Designing an antibody against DinB

How can a binder cover greasy side chains without stranding the charged ones beside them? That is the problem posed by this largely helical site on the damage-inducible protein DinB from Sphingobacteriaceae, where valines and aromatic rings lie among acidic and basic residues. All structures and binding outcomes here are computed predictions, not assay measurements.

Target sequence: MKAFFKEALVYNHDTNQQFARLLTENQGLERAHELFGHILSAHHIWNARLQAVTPQFAVWQNVSAGDYAVVDKENYGASISILDNVDLEAIIAYKTTKGDAFKNRVRDVLFHVINHSTYHRAQIASEFKRAGLGVPASDWIMYKRNLKG

Starting antibody Fv: VH: EVQLQESGPSLVKPSQTLSLTCSVTGDSVKSGLWSWIRKFPGNKLEYMGYISFLGTKYYHPSLKSRISITRDTSKNQYYLQLNSVTTEDTATYYCARYPYDYWGQGTSVTVSS VL: DIVLTQSPATLSVTPGDSVSLSCRASQSVRHLLHWYQQKSHESPRLLIKYASIRVSGIPSRFSGSGSGTDFTLSINSVETEDFGMYFCQQDLGFTVTFGGGTKLEIK

Structure prediction before any mutation:
Amino acid sequence: MKAFFKEALVYNHDTNQQFARLLTENQGLERAHELFGHILSAHHIWNARLQAVTPQFAVWQNVSAGDYAVVDKENYGASISILDNVDLEAIIAYKTTKGDAFKNRVRDVLFHVINHSTYHRAQIASEFKRAGLGVPASDWIMYKRNLKG
Amino acid sequence: EVQLQESGPSLVKPSQTLSLTCSVTGDSVKSGLWSWIRKFPGNKLEYMGYISFLGTKYYHPSLKSRISITRDTSKNQYYLQLNSVTTEDTATYYCARYPYDYWGQGTSVTVSS
Amino acid sequence: DIVLTQSPATLSVTPGDSVSLSCRASQSVRHLLHWYQQKSHESPRLLIKYASIRVSGIPSRFSGSGSGTDFTLSINSVETEDFGMYFCQQDLGFTVTFGGGTKLEIK
Repeated sequence: MKAFFKEALVYNHDTNQQFARLLTENQGLERAHELFGHILSAHHIWNARLQAVTPQFAVWQNVSAGDYAVVDKENYGASISILDNVDLEAIIAYKTTKGDAFKNRVRDVLFHVINHSTYHRAQIASEFKRAGLGVPASDWIMYKRNLKG
Repeated sequence: EVQLQESGPSLVKPSQTLSLTCSVTGDSVKSGLWSWIRKFPGNKLEYMGYISFLGTKYYHPSLKSRISITRDTSKNQYYLQLNSVTTEDTATYYCARYPYDYWGQGTSVTVSS
Repeated sequence: DIVLTQSPATLSVTPGDSVSLSCRASQSVRHLLHWYQQKSHESPRLLIKYASIRVSGIPSRFSGSGSGTDFTLSINSVETEDFGMYFCQQDLGFTVTFGGGTKLEIK
């Protein structure tokens, strides 16, 4: 199971780096930039929860486009480090920004990071299409097809 | 303009600790990912690790037991410490900012008796 | 780790020649492949990012192509200032890795 999550985190990192590049080239897509900042901020918050530390970003942090690649790289490195050191079946407790308390299995949190990022990247792709811009297919199976080169 | 400058000893004895400093101007070590990269004789480049704007550290697995990367945000510096060096650690050491558009000049370190 | 194999190890050319340098990855790195130039007594200089995007200030004679496992750096009409080492680097795998380099030298 850890090998699968490493592959999923690599996918997420690759895909986020591509979106960071595309968004840097298209700075007028305001909603797309808000969504990508949220992808990056939420990933950071989940990493902080898994490490039992205080998050340093708000849920809808305004992230400058110049920082997208750097923040994604930090999130990716932290998630790989977490994965190497956690029990996937362990339960973590956390509070939302509203103070509501929840418990989840580590494996479900890691899956949520991938799933949540994919959900919002689909919204970003819609913003590109609405603006008449191309965006490469970025869902999991398309990623797997493109690995052959 | 971002500038990085390595400093430290050019000669270290085997089994000792190599300590290097990267001084940064034109940017803050509280912003970005700050890496150490070395080039061996024969032009082989090896990525060693980084410290992030959050203070999170990543180390190459082959070095993880011996390496430490730290920073001092008040001096705008970050540091490499490599323990238990051998002659195989002889290299030119670079500091660099991710995504590696800015590099220091490099500092040559020889590990020898 | 993802191994990057560069070929040829040395390429001897006359100024004005057009050349291609190869980088092959042991597994797909998609577009997360970057090219650097390093001249004697200098630090590496980023030329091409994401396989094909030339960095601002890099002459248009440099271009990159490829994706997945096979990548090419092209120099159209080599100038005397272009001689030196060229490295590829990938950032898709957990561990950043570099190729062994290609030396571009005057014939």

Residues are numbered sequentially along each chain, not by an antibody scheme. Each variant is built on, and compared with, the best design so far, called the parent sequence.

1. Does heavy-chain F53L + light-chain L92N favour binding or disfavour it? Result: It strongly disfavours predicted binding, and is dropped. In the parent sequence, heavy-chain Phe53 in CDR-H2 covers target Phe57, Val70, Val71 and Glu74, while light-chain Leu92 in CDR-L3 touches target Val10 and Asp14. Both edits reduce nonpolar surface, a plausible cause, but the variant has no reliable pose to inspect.

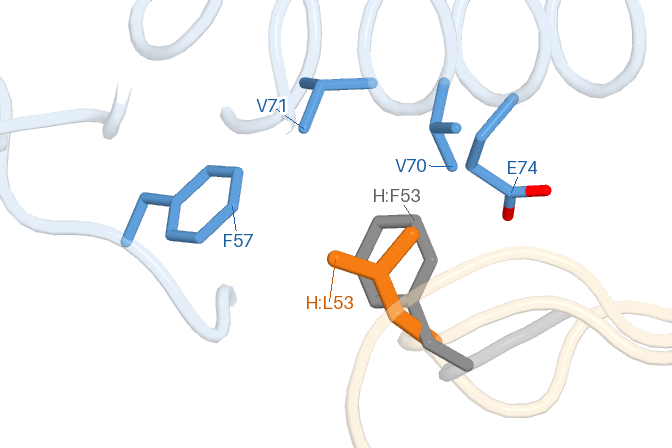
Heavy-chain F53L near target Phe57, Val70, Val71 and Glu74, with the old side chain gray, the new one orange and target residues blue. Only one of the repeated predictions is pictured each time, with dashes for its possible hydrogen bonds; the text counts only contacts that most of the models share.

2. Does heavy-chain F53G + light-chain I53Y undermine what the parent sequence does well? Result: Yes, predicted binding falls steeply, and no convincing complex forms. Glycine removes the ring covering the target's valines, while tyrosine adds bulk where light-chain Ile53 in CDR-L2 meets target Arg21. Either could be responsible.

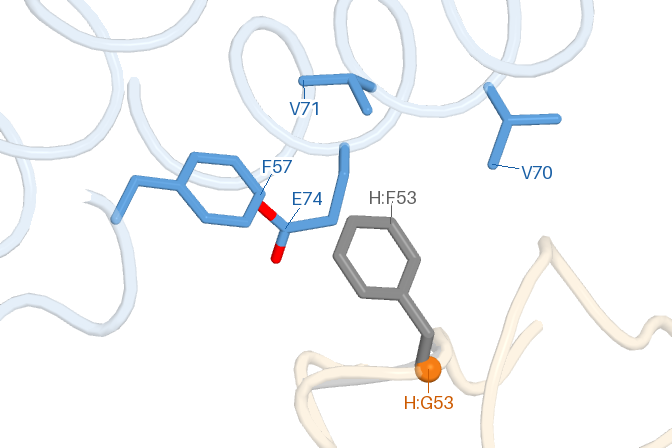
Heavy-chain F53G, overlaid on the parent pose, near target Phe57, Val70, Val71 and Glu74.

3. Does heavy-chain Y98R strengthen binding? Result: No, predicted binding gets much weaker. Heavy-chain Tyr98 in CDR-H3 lies against target Val70 and Lys73. The variant's placement is uncertain, but arginine probably fails by exchanging a flat packing surface for a positive charge beside that lysine.

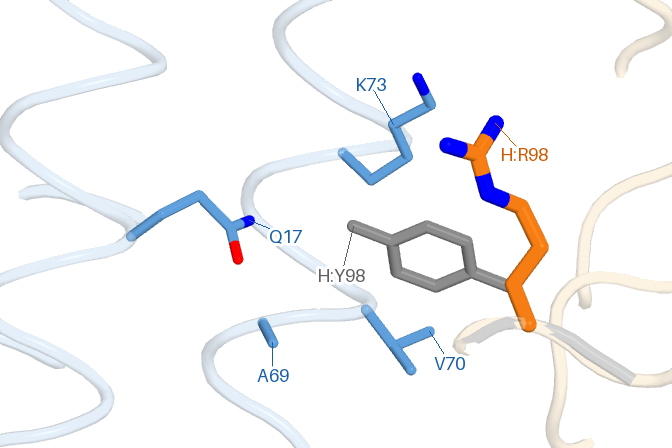
Heavy-chain Y98R, overlaid on the parent pose, near target Ala69, Val70 and Lys73.

4. How would binding shift with heavy-chain L54T + light-chain F94Q? Result: It would probably strengthen, and this variant becomes the parent sequence. Heavy-chain Leu54 rests against target His44, Gln56 and Glu74, whereas threonine hydrogen-bonds to Glu74. Light-chain position 94 exchanges contact with target Ile80 for Tyr76. A hydroxyl suits a carboxylate, though the credit cannot be divided between the edits.

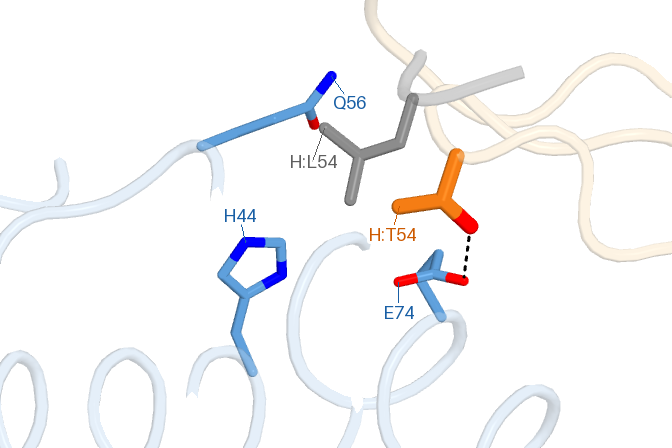
Heavy-chain L54T near target His44, Gln56 and Glu74.

5. Is binding lower or higher after light-chain S28N + D91N? Result: Lower, the model predicts. Light-chain Asn28 gains a hydrogen bond to the backbone of target Leu147, but position 91 trades its salt bridge with target Lys73 for a backbone hydrogen bond. Losing the negative charge may outweigh the gain, and the parent sequence stays.

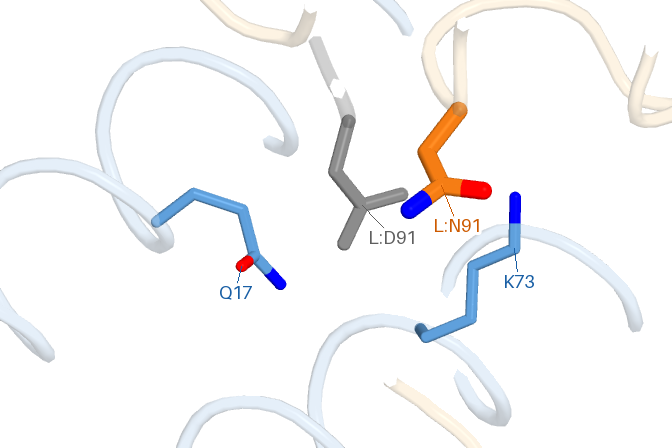
Light-chain D91N near target Gln17 and Lys73.

6. Should light-chain S52D be avoided? Result: Not necessarily; it is predicted to be neutral, and is not kept. The light-chain serine only grazes target Glu25. Aspartate forms a salt bridge with target Arg21 but also sits near the negative Glu25, so attraction and repulsion may cancel.

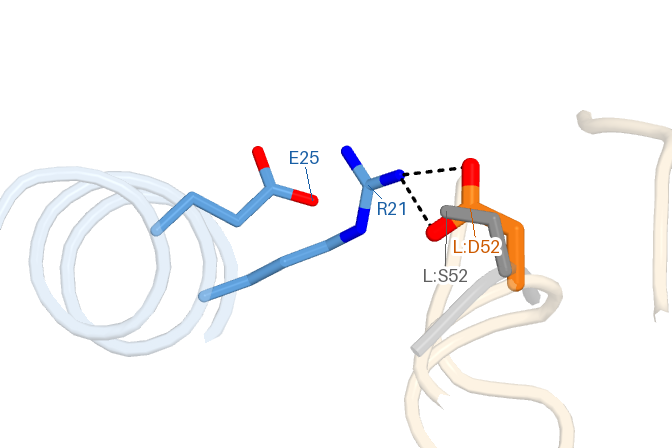
Light-chain S52D near target Arg21 and Glu25.

7. Does heavy-chain S52R + light-chain H31W favour binding or disfavour it? Result: It heavily disfavours predicted binding, leaving no dependable pose. Heavy-chain Ser52 hydrogen-bonds to target Glu74, and light-chain His31 to target Arg21. Both replacements are bulkier, so crowding could override any attraction between arginine and glutamate.

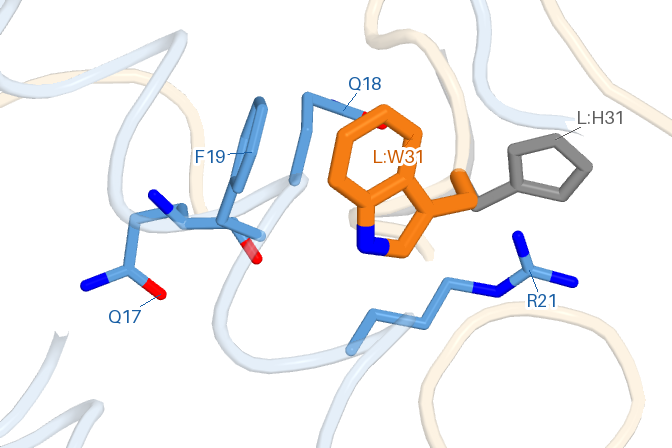
Light-chain H31W, overlaid on the parent pose, near target Gln17, Gln18 and Arg21.

8. Does heavy-chain T56R + light-chain R30G undermine the parent sequence's hold on the target? Result: No, it builds on it in the prediction, and both edits carry forward. Heavy-chain Arg56 lies against target Glu74, where threonine made a hydrogen bond, and light-chain Gly30 gives up a salt bridge with target Asp14. The antibody repositions, however, gaining backbone hydrogen bonds from heavy-chain Gly32 to target Asp67 and from light-chain His31 to target Asp14. The new fit may repay the losses.

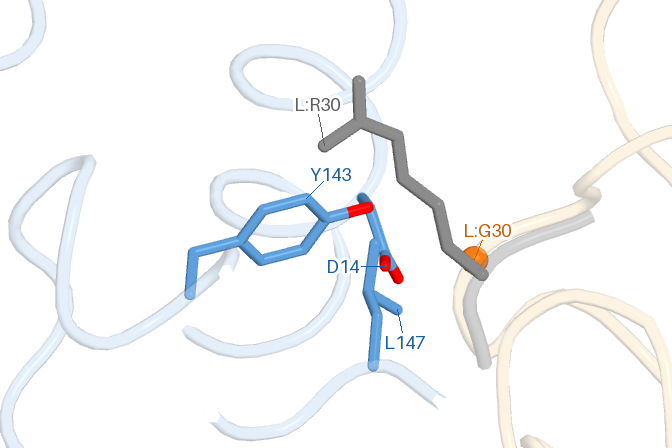
Light-chain R30G near target Asp14, Tyr143 and Leu147, with the old binder overlaid on the new pose.

9. Does light-chain L92F strengthen binding? Result: No, predicted binding gets far weaker. Light-chain Leu92 now nestles against target Val10 and Tyr76. Phenylalanine is also hydrophobic, yet yields no credible complex, suggesting that shape matters here as well as greasiness.

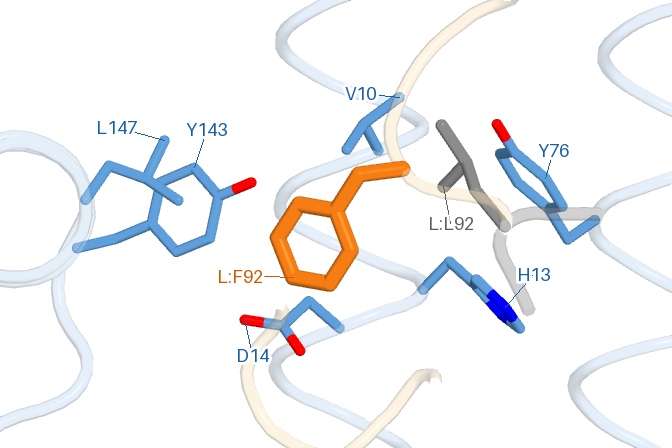
Light-chain L92F near target Val10, His13, Asp14 and Tyr76.

10. How would binding shift with heavy-chain G32R? Result: It would probably strengthen, making this the new parent sequence. Heavy-chain Arg32 in CDR-H1 keeps glycine's backbone hydrogen bond to target Asp67, and also touches target Gly66 and hydrogen-bonds to its backbone. The long side chain seems to extend the interface without sacrificing the existing contact.

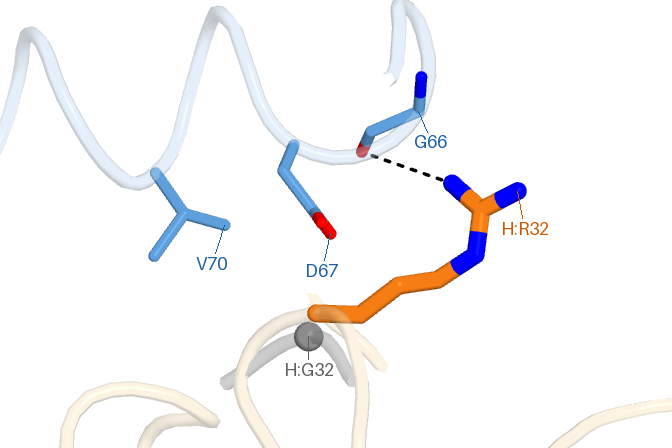
Heavy-chain G32R near target Gly66, Asp67 and Val70.

11. Is binding lower or higher after heavy-chain R32P + S52L? Result: Much lower, as modelled. Heavy-chain Pro32 touches target Val70 but loses the hydrogen bonds to target Gly66 and Asp67; proline has no backbone NH to donate. Heavy-chain Leu52 meets target Glu74 without serine's hydrogen bond. Nonpolar contact appears a poor substitute at one or both positions.

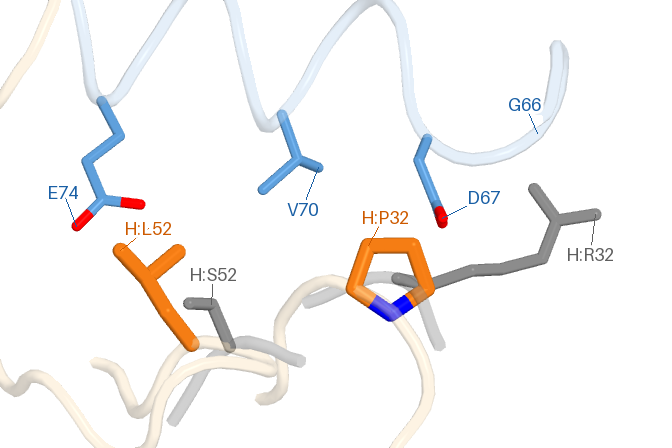
Heavy-chain R32P + S52L near target Gly66, Asp67, Val70 and Glu74.

12. Should light-chain D91G be avoided? Result: Yes, predicted binding drops. Light-chain Asp91 by now only brushes target His13 and Lys73, and glycine actually gains a backbone hydrogen bond to Lys73. The contacts do not explain the loss; weaker long-range attraction or a floppier loop might.

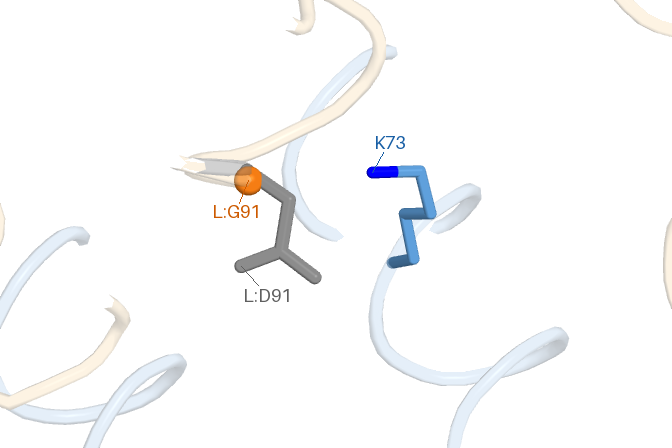
Light-chain D91G near target Lys73.

13. Does heavy-chain F53D + T54R favour binding or disfavour it? Result: It disfavours predicted binding. Heavy-chain Phe53 covers target Asp67, Val70 and Val71, whereas aspartate loses that packing and brings a like charge near Asp67. Heavy-chain Arg54 trades threonine's hydrogen bond to target Glu74 for a salt bridge with Asp67, which apparently cannot compensate.

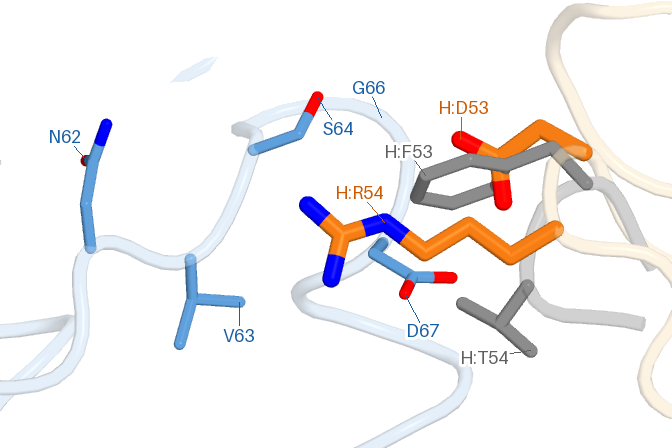
Heavy-chain F53D + T54R near target Ser64, Gly66 and Asp67, with the old binder overlaid on the new pose.

14. Does heavy-chain K57T + light-chain T95V undermine what the parent sequence does well? Result: No, it keeps pace in predicted binding, without replacing the parent. Neither position consistently touches the target, before or after. Hydrogen bonds to target Gly66 and Glu74 slip elsewhere while one to target His13 appears, a caution against reading much into any single bond.

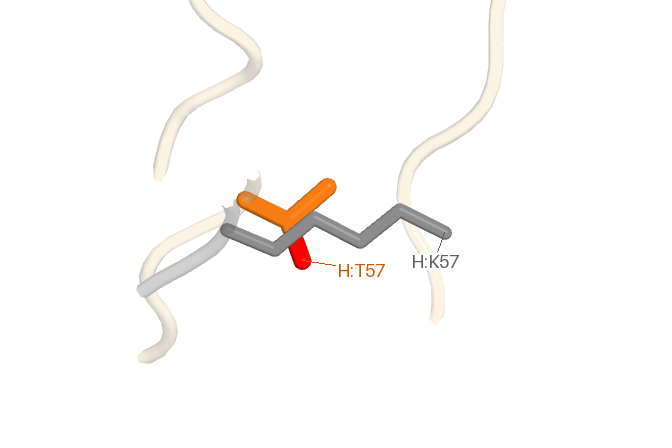
Heavy-chain K57T, with no target residue near enough to draw.

15. Does heavy-chain R56Q strengthen binding? Result: No, predicted binding gets weaker. Glutamine meets target Gly77 and Ala78 instead of Glu74, and the antibody shifts, losing its backbone hydrogen bonds to target Asp67 and Asp14. Arginine's length or charge may help maintain the parent's orientation.

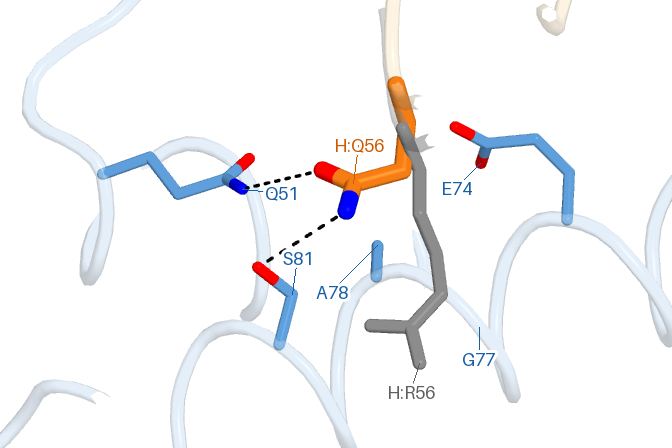
Heavy-chain R56Q near target Glu74, Gly77 and Ala78, with the old binder overlaid on the new pose.

16. How would binding shift with light-chain S28T? Result: It would probably not shift, and the parent sequence stands. Serine and threonine both merely skim target Leu147, so an extra methyl group on this edge of CDR-L1 seems to matter little.

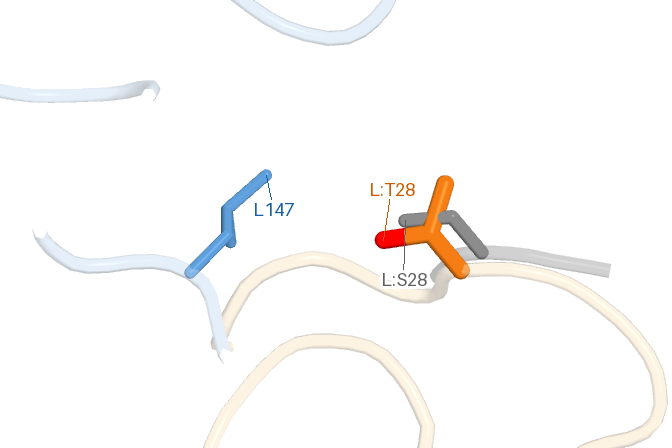
Light-chain S28T near target Leu147.

17. Is binding lower or higher after light-chain I53K + G93K? Result: Lower, by prediction. Light-chain Lys53 still touches target Arg21, as isoleucine does, but now sets positive against positive. Light-chain Lys93 gains a backbone hydrogen bond to target Lys73, which glycine hardly reaches. Added positive charge near these basic residues is a plausible cost.

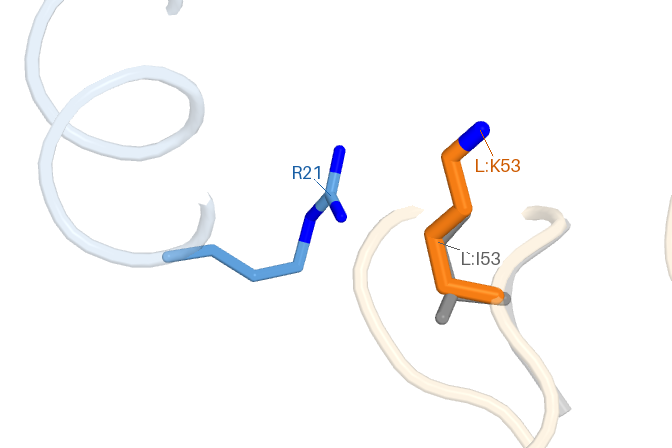
Light-chain I53K near target Arg21.

The best design overall is variant 10, with far better predicted binding than the start and a confidently modelled interface. It carries heavy-chain G32R + L54T + T56R and light-chain R30G + F94Q.

Final sequence: VH: EVQLQESGPSLVKPSQTLSLTCSVTGDSVKSRLWSWIRKFPGNKLEYMGYISFTGRKYYHPSLKSRISITRDTSKNQYYLQLNSVTTEDTATYYCARYPYDYWGQGTSVTVSS VL: DIVLTQSPATLSVTPGDSVSLSCRASQSVGHLLHWYQQKSHESPRLLIKYASIRVSGIPSRFSGSGSGTDFTLSINSVETEDFGMYFCQQDLGQTVTFGGGTKLEIK

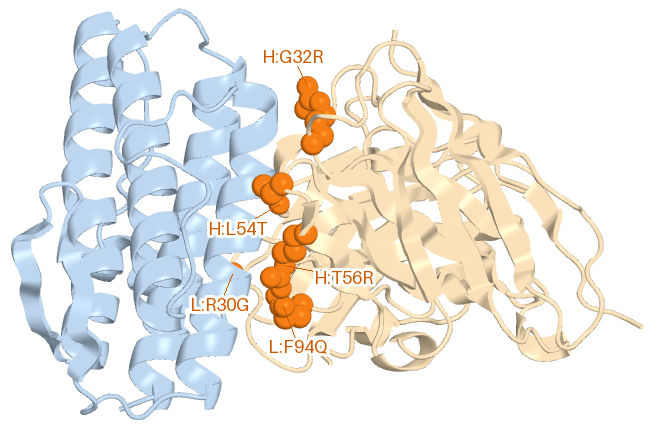
The final complex, with the target pale blue, the binder pale orange and side chains that differ from the start as orange spheres.

What does this target want? The predictions favour nonpolar cover for its valines: heavy-chain Tyr98 on target Val70 and Lys73, heavy-chain Phe53 on target Val70 and Val71, and light-chain Leu92 on target Val10 and Tyr76. Around these, they favour heavy-chain arginines at 32 and 56, reaching target Gly66 and Glu74, and small hydroxyl side chains at heavy-chain 52 and 54 for that same glutamate. Light-chain His31 hydrogen-bonds to target Asp14, Ile53 offers an uncharged surface to target Arg21, and Asp91 is worth retaining despite its faint contact. The support for heavy-chain 52, 53 and 54 and light-chain 31 and 53 is less direct, since they change only in paired edits.

The predictions argue against arginine at heavy-chain 98, phenylalanine at light-chain 92 and, more tentatively, like charges beside target Asp67 or Arg21. A new salt bridge is no guarantee of better predicted binding: its neighbours, and the fit of the whole antibody, appear to count too.